# Design review: a minibinder for an Aliivibrio antirestriction protein

The target is an antirestriction protein from an unclassified Aliivibrio, possibly a single domain of it.

Target sequence: MFHKMAPTAYLILESNIYNFASKYIKDYDGGSWNFEEIEDVWYAYPHIGECVLFNPNNYFEETVDEKIAGLAITMYTYNQLAWHYHGTNNVLCEFFIDRYYTLREHCNSAEIFRFLD

Starting binder: NKEFTRKKWSKLAQLLAKANKKYNKENGLDDDNIFFSMSPVELLEELEEVIEEESEEEKLEVADFLEELKKYEDSDLPLETALAKIVVKIYNQ

Here is the predicted structure of the unmutated complex.
Amino acid sequence: MFHKMAPTAYLILESNIYNFASKYIKDYDGGSWNFEEIEDVWYAYPHIGECVLFNPNNYFEETVDEKIAGLAITMYTYNQLAWHYHGTNNVLCEFFIDRYYTLREHCNSAEIFRFLD
Amino acid sequence: NKEFTRKKWSKLAQLLAKANKKYNKENGLDDDNIFFSMSPVELLEELEEVIEEESEEEKLEVADFLEELKKYEDSDLPLETALAKIVVKIYNQ
């Protein structure tokens, strides 16, 4: 279940997931997304089938399935939001960083770890 | 708990992302720039432009959000604060 701030935090999270999807998924053009949980932590993935996930900062570029791409983007987003709120809103910072590390502890995808590196 | 219908909030979130991307591009900001660099009036301006391309059904899905956002047109509040107030109000209707 979400915190009392969950509706606003959810909108912030989801909006930024789509923002980073447009950056890191090649030819991303919107569409419907699915939502799942790992250990009560939400992640989202686009309904696009196989796609190219890339990160120009570390030269990662691989064809992955939609769940791998979605999980990678969601984890990236949790981490970016945690950094954004660090030192300015500790409640939101902890909210996002806890979710990042929960997903990271249960993620077993070499592609995701290479994308996030 | 009436948090979100997936369709309504997903469309709003996608439009907010489009507005942010447009704003970042217009202002020479990094694609990694987090959604909150806009003021409430700047978000309103960008959203009104991106919504013009949407169907009438999609425009209706976000009309209440736009109506509430307009109330912050002259506000000095940070965007995140304005969004929190809007979300609480719409969610409780």

Nothing here is measured: every structure and every effect on binding is a model's prediction.

## Helix 1 and helix 4

Design 1 applies Q14N and L16I to the starting binder, which is predicted to disfavor binding. In helix 1, Q14 lies against target Y18 and hydrogen-bonds to the backbone of target G31. N14 keeps only the ring contact, probably because it is too short to reach the backbone. I16 adds target S15 to the existing contact with target L11, but the pair is dropped.

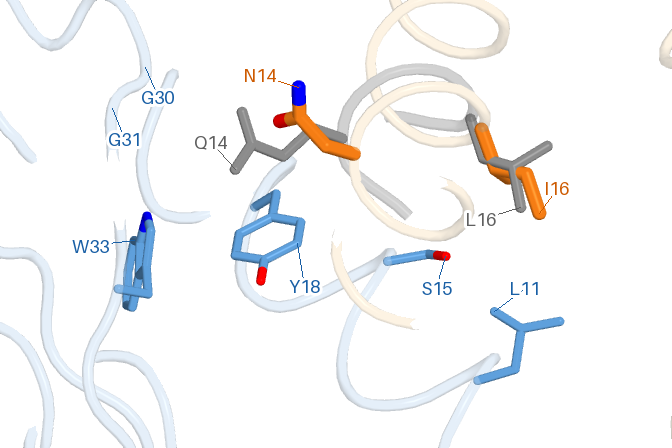
Q14N and L16I near target L11, S15, Y18 and G31, with old side chains gray, new ones orange and target residues blue. Here and below, any dashes link polar atoms that lie close in one sampled model; the discussion ignores those that don't recur across predictions.

Design 2 changes the binder by W9F, S39T and A84D, and the modelled result is enhanced binding. W9 touches only target L11, whereas the smaller F9 also meets target P7 and Y10. In helix 4, A84 grazes target T8, while D84 hydrogen-bonds to it. Loop position 39 makes no lasting contact either way. Both the ring's fit and the new bond may help, and this design becomes the parent.

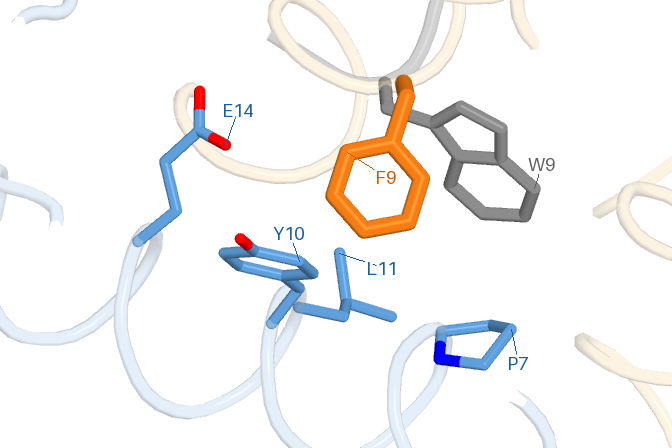
W9F beside target P7, Y10, L11 and E14.

Incorporating S10L and E80L in design 3 is expected to reduce affinity sharply. L10 trades a hydrogen bond to target E14 for contact with target Y18. In helix 4, L80 still touches target Y85 but loses the glutamate's hydrogen bond to it and the contact with target I12. Greasy side chains seem poor substitutes for these polar ones, and neither is kept.

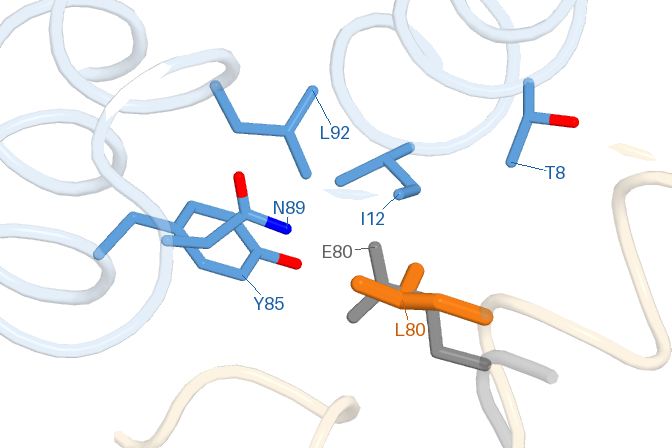
E80L with target T8, I12 and Y85.

Design 4 sets F9Y, F36L and V87Y against the parent, and the predicted advantage goes to the parent. Y9 retains target L11 but loses target P7 and Y10, perhaps because its hydroxyl shifts the ring. L36 in the loop and Y87 in helix 4 meet the same residues as before, so their share of the loss is unclear.

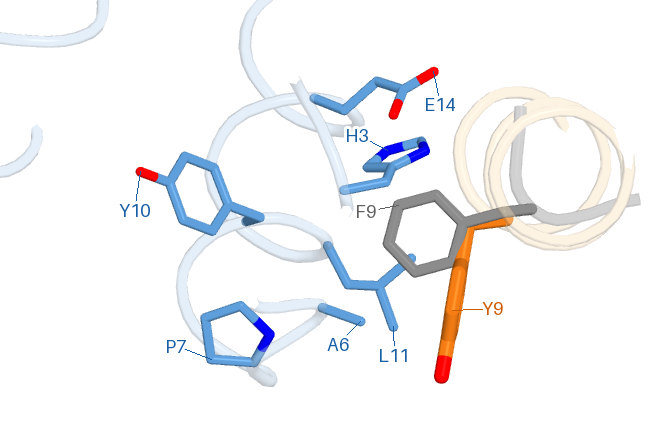
F9Y among target P7, Y10, L11 and E14.

## The loop and the middle of helix 1

Applied to the parent, L16V and F36T in design 5 favor binding in the model. V16 rests on target S15 instead of L11, and T36 keeps target I12 while giving up target H84. Nearby, binder F35 gains target L11 and binder F9 gains target E14. Smaller side chains may let these rings settle closer. This is the new parent.

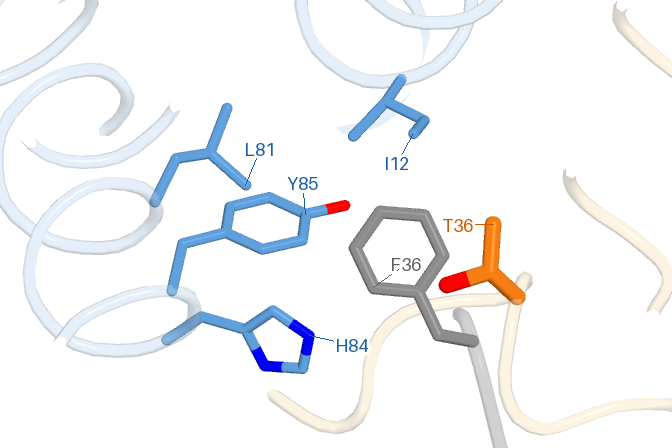
F36T near target I12, L81, H84 and Y85.

Design 6 introduces V16S and I34N, and computed binding is severely impaired. S16 only brushes target S15, which valine rests against. N34 keeps the isoleucine's contact with target H84 and adds hydrogen bonds to target N16 and Y85, but binder F9 loses target Y10, L11 and E14. The new bonds apparently cannot make up for lost packing, and the parent stays.

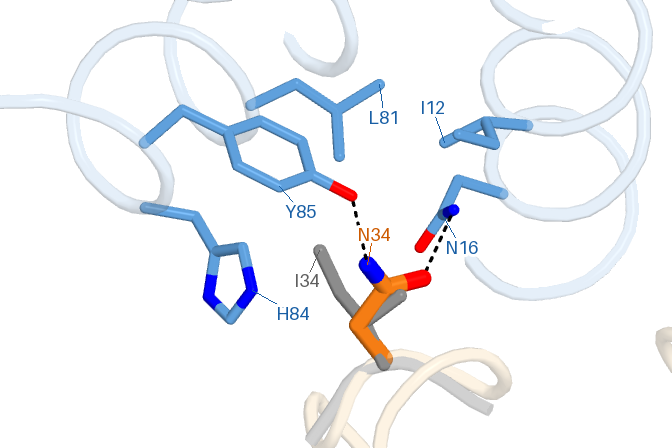
I34N among target I12, N16, H84 and Y85.

With A17K and D84P, design 7 is predicted to lose a great deal of affinity and is discarded. K17 retains the alanine's contacts with target S15, Y18 and N19 and adds a hydrogen bond to target S22. P84 touches target M5 and T8 but forfeits the aspartate's side-chain and backbone hydrogen bonds to T8. Proline has neither a polar side chain nor a backbone NH, making it the likelier cause.

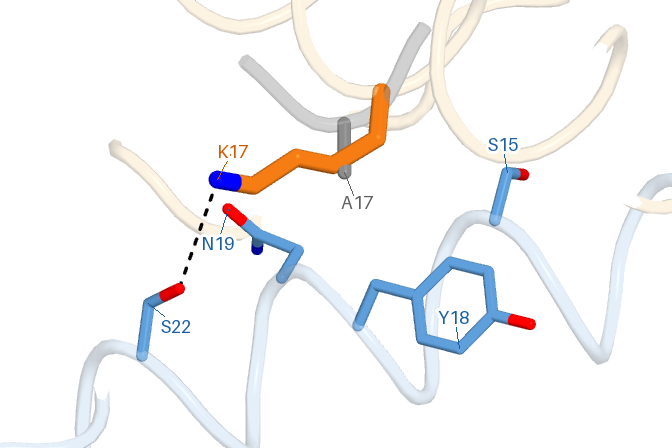
A17K beside target S15, Y18, N19 and S22.

## Around target P7 and T8

Design 8 pits L83P and V87R against the parent, which wins the computed comparison by a wide margin. L83 leaves target T8, V87 leaves target P7, and neither replacement finds a stable partner. The binder shifts, and its D84 loses the hydrogen bonds to target T8. Proline may distort helix 4, while arginine puts a charge against a nonpolar surface.

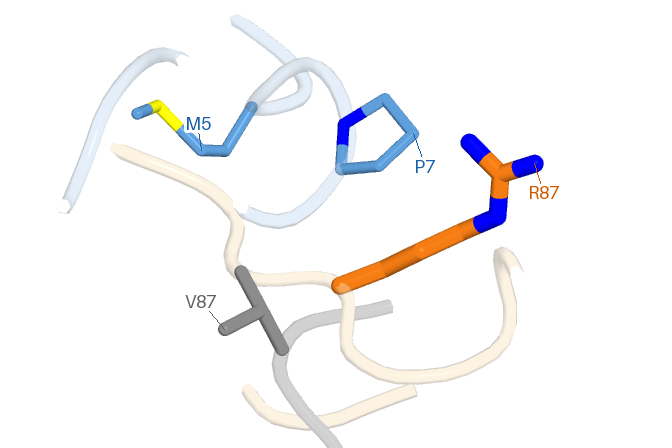
V87R with target M5 and P7.

In design 9, I34L and D84E are predicted to disfavor binding, so the parent stands. L34 keeps target H84 and adds target L81. E84 scarcely reaches target T8, the aspartate's hydrogen bonds vanish, and binder L83 also loses T8. The charge is unchanged, which suggests that side-chain length matters at position 84.

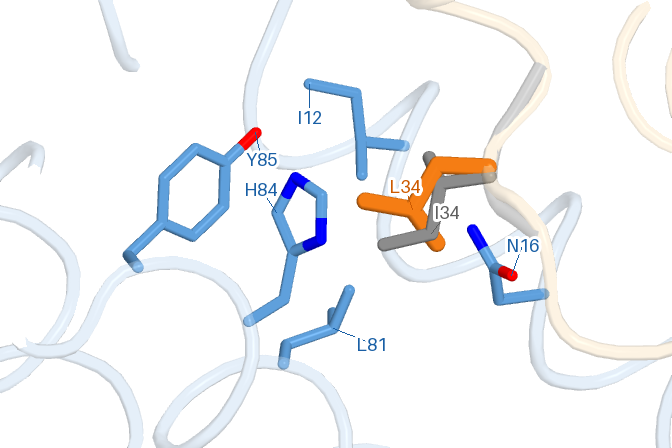
I34L near target L81, H84 and Y85.

Design 10 changes the binder by S10A and L83Y, and a large predicted impairment follows. In the parent, S10 hydrogen-bonds to target E14 and Y18, and L83 lies against target T8. The variant cannot be placed on the target with confidence, so it has no contacts to interpret. The missing hydroxyl or the bulky ring could be responsible, and both edits are dropped.

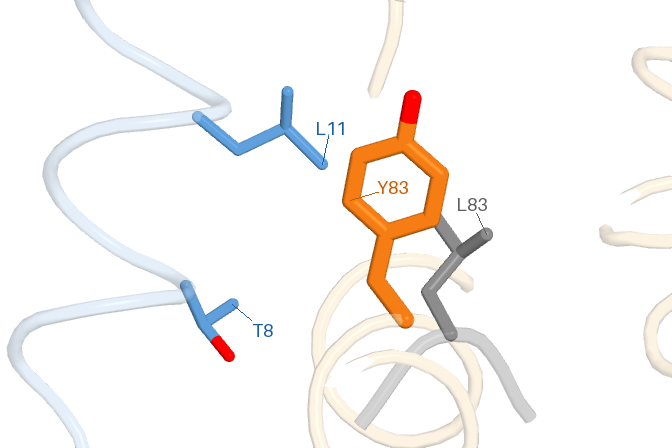
L83Y with target T8 and L11.

## The edges of the interface

Incorporating R6Y and K21R at either end of helix 1 in design 11 is expected to leave affinity about the same. R6 has a salt bridge to target E14 and touches target F35, while Y6 lies against target Y10 and W42 instead. K21 skims target N19 and S22, whereas R21 contacts both and hydrogen-bonds to N19. Gains and losses may cancel, and the parent is retained.

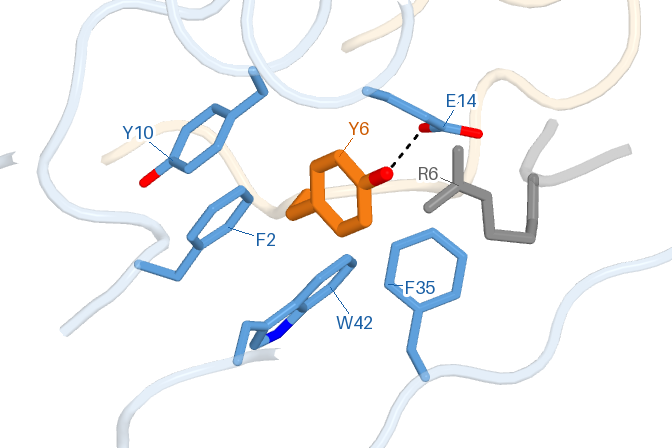
R6Y near target Y10, E14, F35 and W42, with the old binder laid onto the new pose.

Design 12 compares E61K and V87L with the parent, and the modelled advantage goes to the variant. V87 touches only target P7, but L87 spans target F2, P7 and L11. Position 61, in helix 3, has no persistent target contact before or after. Leucine filling this nonpolar patch is the likelier explanation, though the charge reversal may contribute. Both edits carry into the new parent.

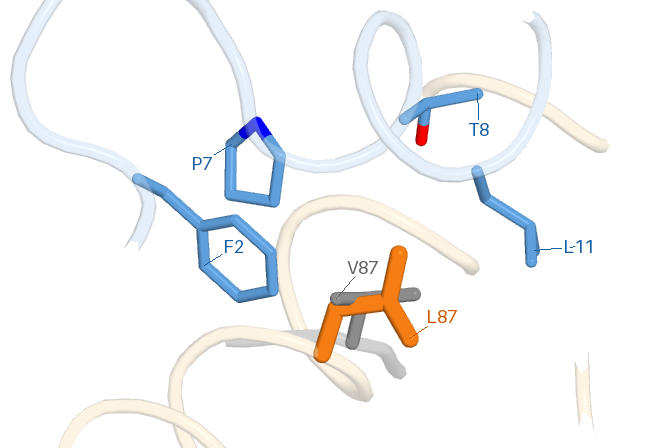
V87L among target F2, P7, T8 and L11.

## The loop and its helical neighbors

Applied together in design 13, Q14K, I34L and T81E are roughly binding-neutral in the prediction and are not adopted. K14 keeps the glutamine's contact with target Y18 and its hydrogen bond to the target G31 backbone. L34 holds target L81, H84 and Y85 but loses target I12, and position 81 stays out of steady contact. Since I34L is tolerated here, D84E looks the more costly edit in design 9.

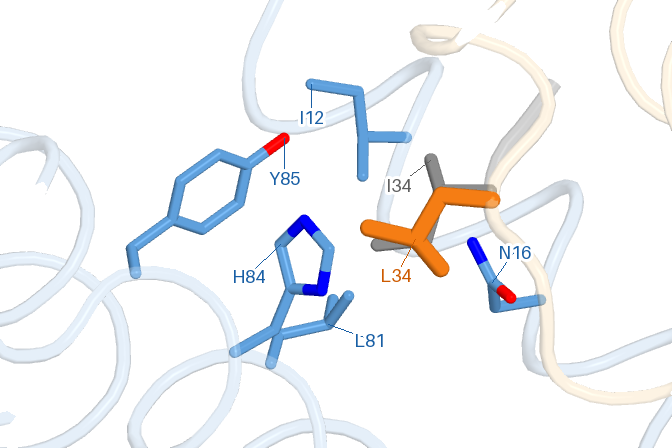
I34L beside target I12, L81, H84 and Y85.

Design 14 brings F35Y and L83A, with impaired binding as the computed consequence. Binder F35 covers target L11 and I12, while Y35 gains a hydrogen bond to the I12 backbone but leaves L11. A83 retains little of the leucine's contact with target T8. Both edits thin the packing, a plausible reason the parent prevails.

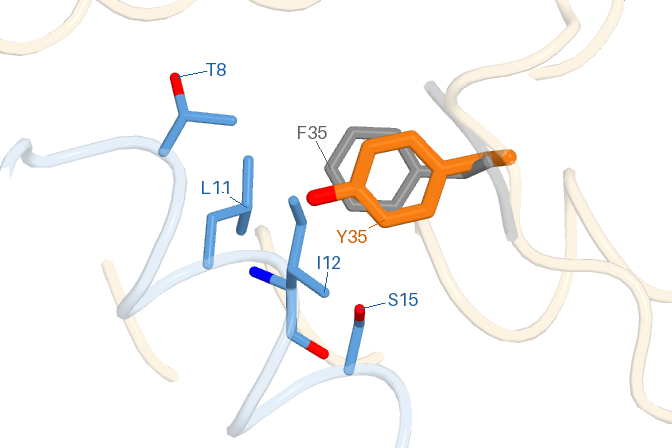
F35Y with target T8, L11, I12 and S15.

Incorporating F9Y and F35R in design 15 is predicted to reduce affinity, and neither is kept. Y9 hydrogen-bonds to the backbone of target P7 and L11 but loses the phenylalanine's contacts with target M1, F2 and E14. R35 abandons target L11 and I12 and only grazes target N16 and N19. Both sites appear to suit a nonpolar ring.

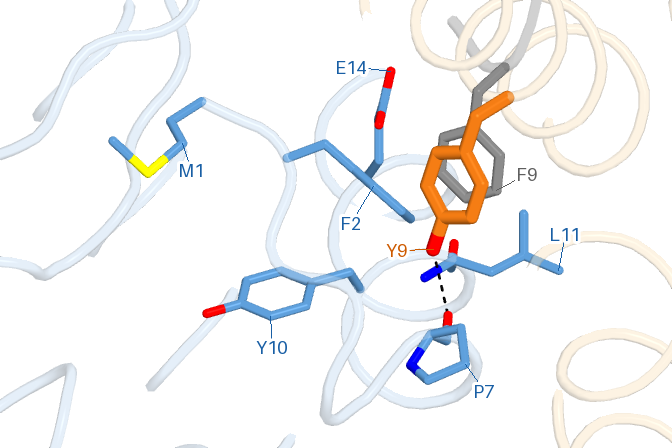
F9Y among target M1, F2, P7, Y10, L11 and E14.

Design 16 weighs S10T, I34L and D84E against the parent, and the prediction favors the parent. T10 loses the serine's hydrogen bond to target Y18, perhaps because its methyl group misorients the hydroxyl. L34 again gives up target I12. E84 loses target P7 and, as in design 9, the hydrogen bonds to target T8.

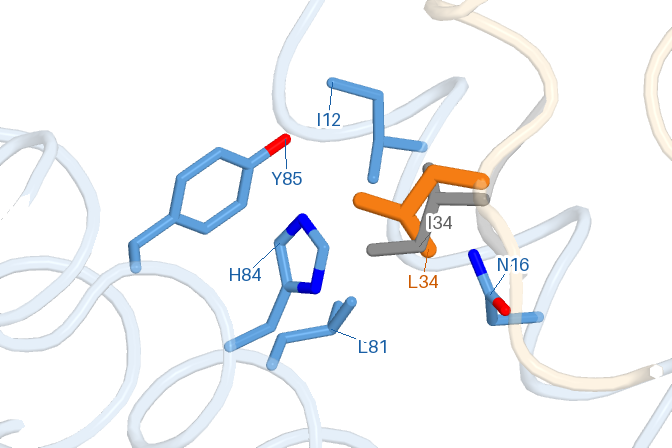
I34L near target I12, L81, H84 and Y85.

## What the target wants

The best overall is design 12, which carries W9F, L16V, F36T, S39T, E61K, A84D and V87L. It is predicted to bind far better than the starting binder, with a confidently modelled interface.

Final binder: NKEFTRKKFSKLAQLVAKANKKYNKENGLDDDNIFTSMTPVELLEELEEVIEEESEEEKLKVADFLEELKKYEDSDLPLETALDKILVKIYNQ

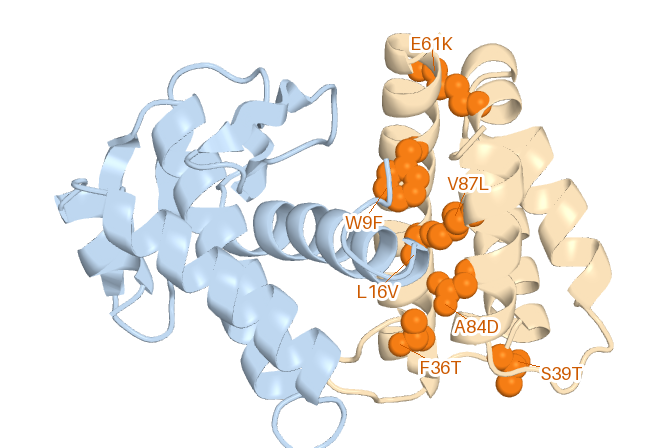
The final complex, with the target pale blue, the binder pale orange and side chains that differ from the start as orange spheres.

Edits always come in groups, so preferences at single positions are inferences. The predictions favor nonpolar cover for target F2, P7, L11 and I12, supplied by phenylalanine at binder positions 9 and 35 and leucine at 87. They also favor leucine at 83 against target T8, isoleucine or leucine at 34 against target L81, H84 and Y85, and compact valine and threonine at 16 and 36.

The favored polar contacts depend on reach: aspartate at binder 84 for target T8, serine at 10 for target Y18, and glutamine or lysine at 14 for the target G31 backbone. Binder D32 also forms a salt bridge with target K23, though no edit probes it.

The predictions argue against proline at 83 or 84, glutamate at 84, arginine or tyrosine at 35 or 87, tyrosine at 9, and tyrosine or alanine at 83. Above all, they discourage trading nonpolar packing for extra hydrogen bonds.